Target: Co-chaperone DjlA N-terminal domain-containing protein, from Bacteroidales.

Target sequence: MNVILSKQEKYAIVSVLIKIMEADGIIDPHEVEFLDGVLVDLNISEQEMEIIQEYDLGQDIAIIKQLSNEKMNAAKELFIKMAKCDGYADPRELQIISSLA

Starting minibinder: LSESTREAIAWMQRRIERFAIRLEEEGLSERSIESFYRIGRLLIRRRVRRLKGLSDEEREEARRILEDFLERVREFLMRRLRQ

Predicted structure:
């Protein structure tokens, strides 16, 4: 991620990534490694993860829709990468991403 | 612990085991095992937080049981990697 995000922006993006990862009920090792890398890159602590766990999808969408074009493009790139980690985009994952359109 | 809580713990343990099998099938590495452990702890806390009808003490015990199990699986996978 090459943009500077506020705390709320980081939390909403991570919250969506978790929901995409969980969407098909099968958690793939590539999704796990991708998410872990994002958490490291964004410097998300375990305490911050407790905050993120309280975010629901409606709250996530509200925050993400207010992103600047630059931040929105970066976030969408992450969401698409998560959905394609195993080389296959699951319809449930795509539905979450489409909710952000 | 209530019977429904024990069933939820068992369900989580089975999912942890299933994921470990998939990880081994794709090829173990120290990085993949450590990512599994860190994300596994996150998912345990997420699932335990969402269990209904638990006191704070019961919730903490469920989390401890599941995190201890995750650590044992991590140690098992690390030993297999080194073999």
């Amino acid at each position: 991620m090459n943009v500077i995000l506020s705390k709320q922006e980081k939390y909403a993006i991570v919250s969506v990534l978790i929901k995409i990862m969980e969407a098909d009920g099968i958690i793939d090792p590539h999704e796990v490694e991708f998410l872990d890398g994002v958490l490291v890159d964004l410097n998300i602590s375990e305490q911050e993860m407790e905050i993120i766990q309280e975010y629901d999808l409606g709250q996530d969408i509200a925050i993400i829709k207010q992103l600047s074009n630059e931040k929105m493009n970066a976030a969408k790139e992450l969401f698409i990468k998560m959905a394609k980690c195993d080389g296959y985009a699951d319809p449930r994952e795509l539905q979450i991403i489409s909710s952000l359109a | 612990l209530s019977e429904s809580t024990r069933e939820a713990i068992a369900w989580m343990q089975r999912r942890i085991e299933r994921f470990a099998i998939r990880l081994e099938e794709e090829g173990l590495s120290e990085r993949s095992i450590e990512s599994f452990y860190r994300i596994g702890r996150l998912l345990i806390r997420r699932r335990v937080r969402r269990l209904k009808g638990l006191s704070d003490e019961e919730r903490e015990e469920a989390r401890r049981i599941l995190e201890d199990f995750l650590e044992r699986v991590r140690e098992f996978l690390m030993r297999r990697l080194r073999q």

All structures and binding outcomes here are computed predictions, not measurements.

## Trial 1

Problem: The starting binder, our first template, receives R41Q, L43W and R46H. Its R41 and R46 form salt bridges with target E46 and E22, respectively, and its L43 rests on target M21. What happens?

Solution: The variant ranks far worse and cannot be placed reliably. Lost charge pairing or crowding by tryptophan could be responsible.

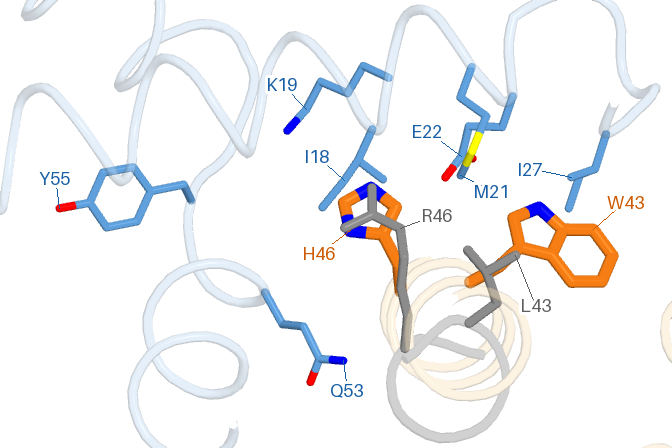
R46H and L43W near target M21, E22 and Q53, with old side chains gray, new ones orange and target residues blue. The close-ups each come from a single predicted structure, whose polar contacts are dashed; the discussion ignores those that don't recur across predictions.

## Trial 2

Problem: Binder Q13 has no stable target contact, and S32 only grazes target E33. How do Q13E and S32A fare?

Solution: The ranking is essentially unchanged, so the template stays. Contacts remain similar, suggesting that these side chains contribute little.

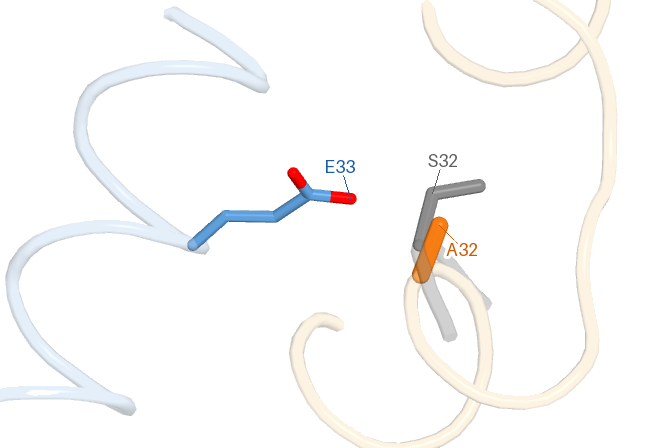
S32A beside target E33.

## Trial 3

Problem: Binder R15 hydrogen-bonds to target G25's backbone, while binder R46 engages target I18, E22 and Q53. What follows from R15T and R46Y?

Solution: The pair is predicted to weaken binding. Threonine loses the backbone bond, and tyrosine retains only packing against target I18 and Q53. Binder R47 picks up target E22, apparently without compensating.

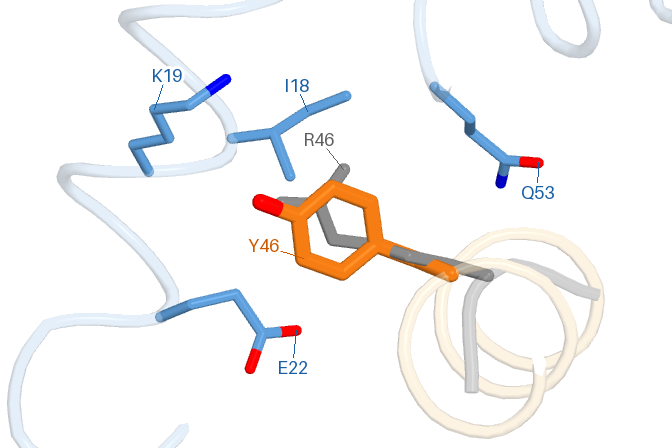
R46Y among target I18, K19, E22 and Q53.

## Trial 4

Problem: Binder L43 lies against target M21, and binder R50 brushes target Q53. What do L43A and R50N do?

Solution: Binding is far less likely, by the model, which finds no dependable arrangement. Lost hydrophobic packing is a plausible cause, though L43A is not tested alone.

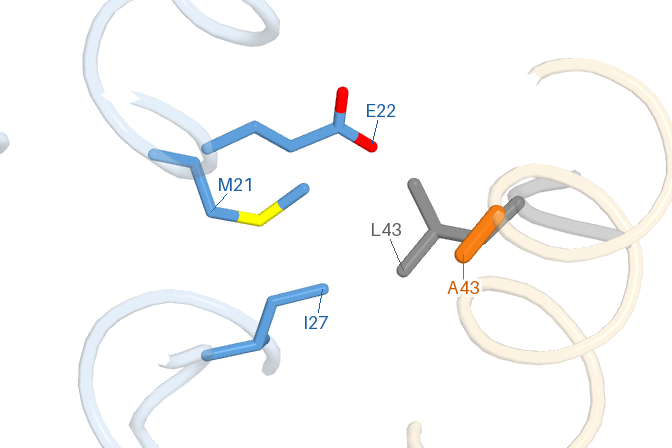
L43A near target M21, E22 and I27.

## Trial 5

Problem: Binder R15 bonds to target G25's backbone; binder S35 touches target E33 and hydrogen-bonds to D36. How do R15L and S35L compare?

Solution: They rank worse. Binder L15 meets target G25 and I27, and binder L35 meets target D36, but neither side chain can hydrogen-bond. Binder I39 also loses target L35 and D36, suggesting disturbed packing nearby.

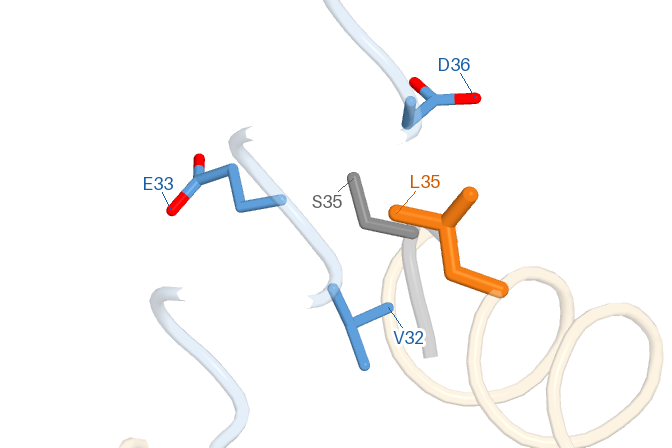
S35L beside target V32, E33 and D36.

## Trial 6

Problem: Binder I39 nestles against target V32, L35 and D36, while binder R45 and R46 pair with target E46 and E22. What about I39L, R45Q and R46Q?

Solution: Predicted binding weakens sharply, leaving no trustworthy complex. Removing positive charges opposite an acidic surface may contribute, as may leucine's different branching.

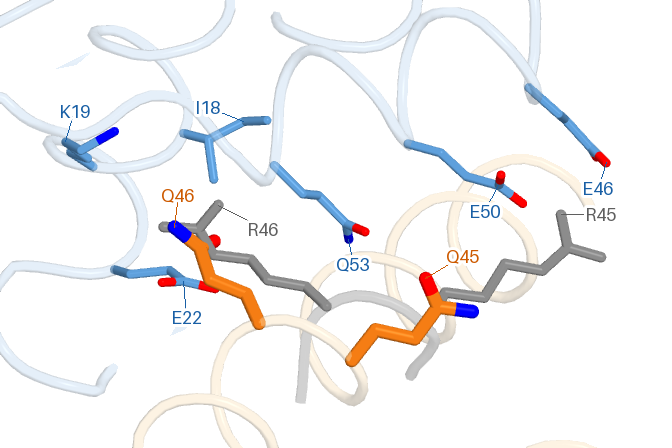
R46Q and R45Q near target E22, E46 and Q53.

## Trial 7

Problem: I39L now accompanies R46K. The original isoleucine contacts target V32, L35 and D36, and the arginine contacts target I18, E22 and Q53. What results?

Solution: This design ranks far worse, and its placement is uncertain. Charge is preserved, so shape or hydrogen-bonding geometry probably matters at one or both positions.

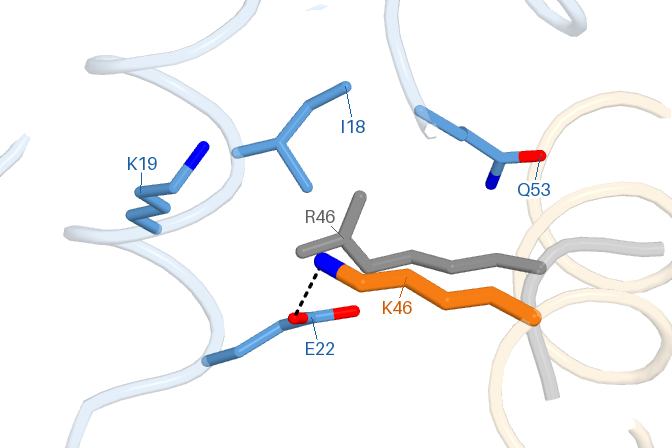
R46K among target I18, K19, E22 and Q53.

## Trial 8

Problem: Binder R41 pairs with target E46, while binder S29, in a loop, and R63, in helix 3, lack lasting target contacts. How do S29T, R41K and R63V fare?

Solution: The variant ranks better and becomes the template. Lysine keeps the salt bridge, the other new residues stay off the target, and binder R45 loses target E46. These contacts do not explain the gain.

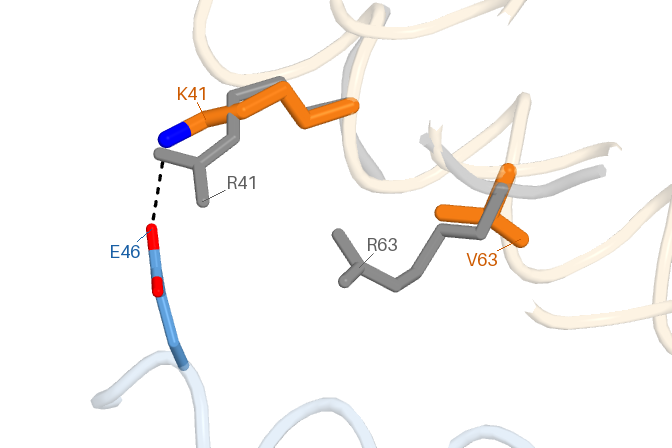
R41K and R63V, shown with target E46.

## Trial 9

Problem: Binder S32 and F36 lightly touch target E33 and V32, respectively. What do S32G and F36M do?

Solution: They are predicted to strengthen binding and are carried forward. Both contacts remain light, but binder L42 now also packs against target Q53, perhaps because helix 2 settles differently.

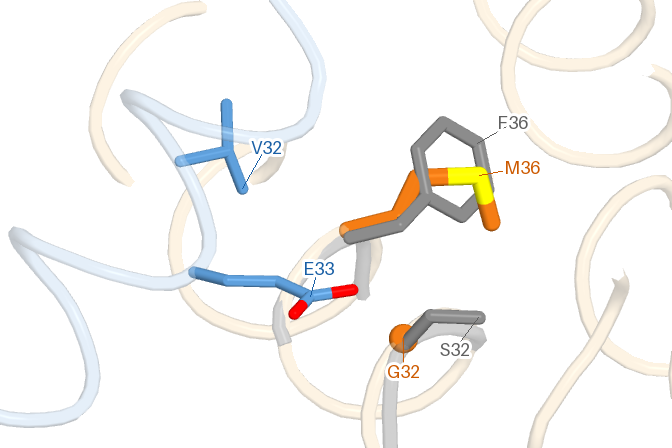
S32G and F36M beside target V32 and E33.

## Trial 10

Problem: Binder S35 hydrogen-bonds to target D36, and binder I39 sits against target V32, L35 and D36. What follows from S35A and I39N?

Solution: The design is much less likely to bind, by the model, and no reliable complex emerges. Alanine lacks the hydroxyl, and polar asparagine probably suits the hydrophobic patch poorly.

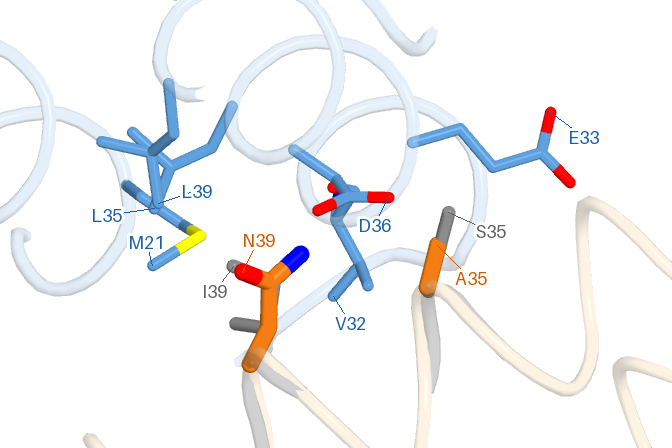
I39N and S35A, overlaid on the template's pose, near target V32, L35 and D36.

## Trial 11

Problem: Neither W11 nor R47 of the binder contacts the target consistently. What happens with W11E and R47Q?

Solution: The pair ranks better and joins the template. Binder E11 stays off the interface, and Q47 merely skims target E22, so the contacts offer no clear explanation.

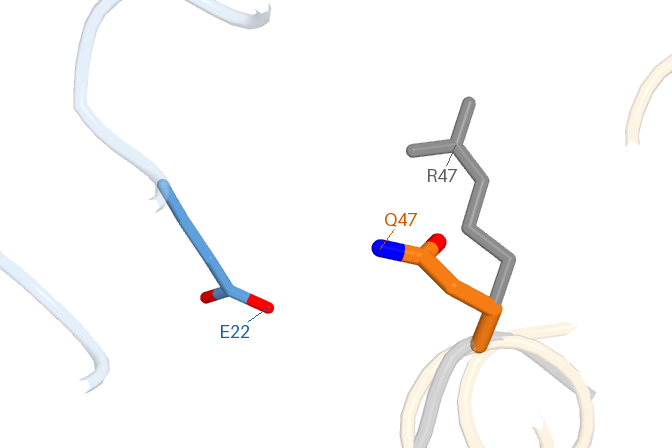
R47Q beside target E22.

## Trial 12

Problem: Binder Q13 and E24, in helix 1, have no persistent target partners. How do Q13R and E24I compare?

Solution: Predicted binding holds about level, and the template is retained. Neither new residue engages the target, suggesting that extra positive charge here offers little.

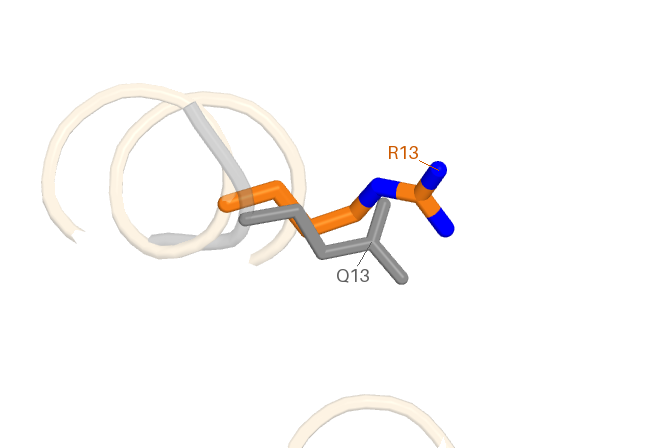
Q13R, with no target residue close enough to draw.

## Trial 13

Problem: Binder R31 grazes target E33 and G37, while binder R49 forms salt bridges with target E50 and E54. What do R31F and R49E do?

Solution: The variant ranks worse. Phenylalanine leans on target E33, but glutamate disengages, and binder L42 loses its backbone hydrogen bond to target Q53. Repulsion from the acidic patch is a likely contributor.

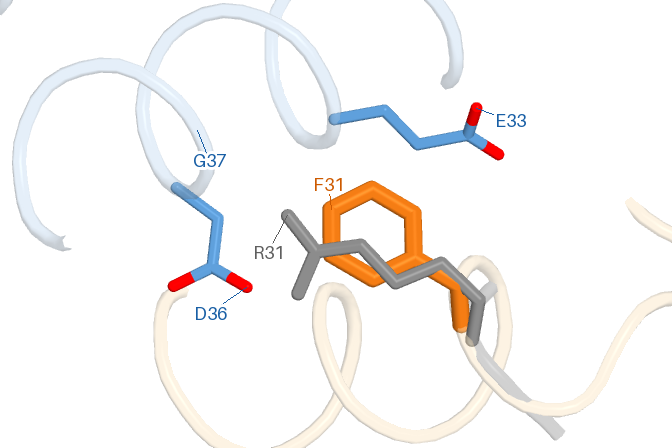
R31F near target E33, D36 and G37.

## Trial 14

Problem: Binder I39 contacts target V32, L35 and D36; binder K41 pairs with target E46, and binder R49 with target E50 and E54. What about I39M, K41R and R49I?

Solution: Together they are predicted to weaken binding greatly. Methionine additionally reaches target L39 and arginine keeps target E46, but position 49 loses its salt bridges and binder L42 leaves target I18. Those losses may outweigh the added packing.

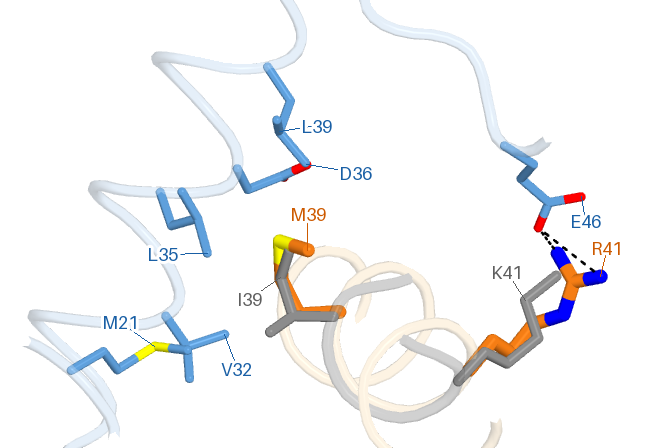
I39M and K41R near target V32, L35, L39 and E46.

## Trial 15

Problem: Binder L43 rests on target M21 and I27; binder R46 pairs with target E22, and binder R49 with target E50 and E54. How do L43E, R46Y and R49L fare?

Solution: They rank far worse, with no convincing docked arrangement. Placing an acid against hydrophobic residues while removing the arginines probably harms both packing and charge pairing.

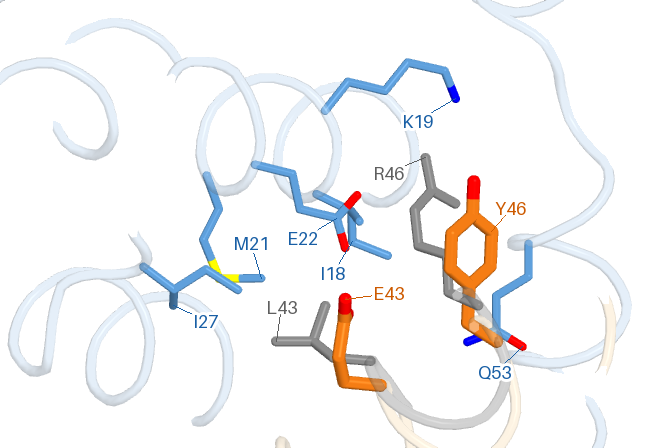
R46Y and L43E near target M21, E22, I27 and Q53.

## Trial 16

Problem: Binder E26 touches target P29 near the like-charged D28. Binder R46 engages target I18, E22 and Q53 near the like-charged K19. What follows from E26R and R46E?

Solution: Binding is less likely, by the model. Binder R26 gains a salt bridge to target D28 and a hydrogen bond to H30, but binder E46 retains only packing against target Q53. Binder K41 and L42 also lose contacts, so the cost along helix 2 apparently dominates.

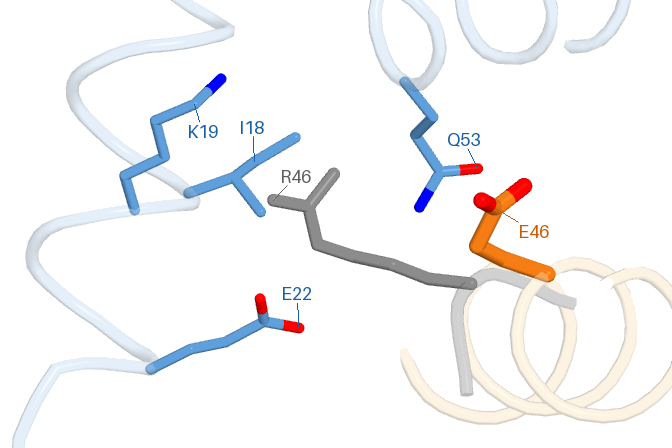
R46E among target I18, K19, E22 and Q53.

## What the predictions favor

The best design comes from trial 11 and carries W11E, S29T, S32G, F36M, R41K, R47Q and R63V. It ranks far better than the start, with a confidently modelled interface.

Final sequence: LSESTREAIAEMQRRIERFAIRLEEEGLTERGIESMYRIGKLLIRRQVRRLKGLSDEEREEAVRILEDFLERVREFLMRRLRQ

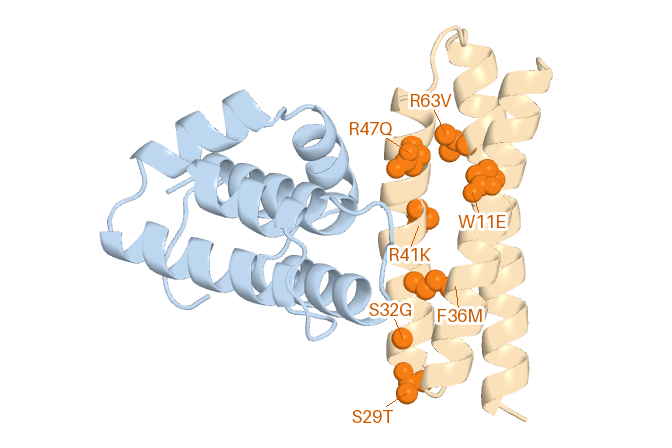
The final complex, with the target pale blue, the binder pale orange and side chains that differ from the start as orange spheres.

The predictions favor hydrophobic packing flanked by positive charges. Binder F19 covers target I27, D28, P29 and V32, and binder L23 meets target P29. On helix 2, binder I39 fits against target V32 and L35, binder L42 against target I18 and M49, and binder L43 against target M21 and I27.

Around them, binder R22, R38 and K41 pair with target D28, D36 and E46, respectively. Binder R46 and R50 share target E22, binder R49 bridges target E50 and E54, and the binder's small, polar S35 hydrogen-bonds to target D36.

Every variant replacing binder S35, I39, L43, R46 or R49 ranks lower, although none isolates a single substitution. The gains come with peripheral changes and a conserved positive charge at position 41. The predictions therefore favor varying the edges, keeping serine at binder position 35 and arginine at 46 and 49, and avoiding reshaped or polar side chains at 39 and 43.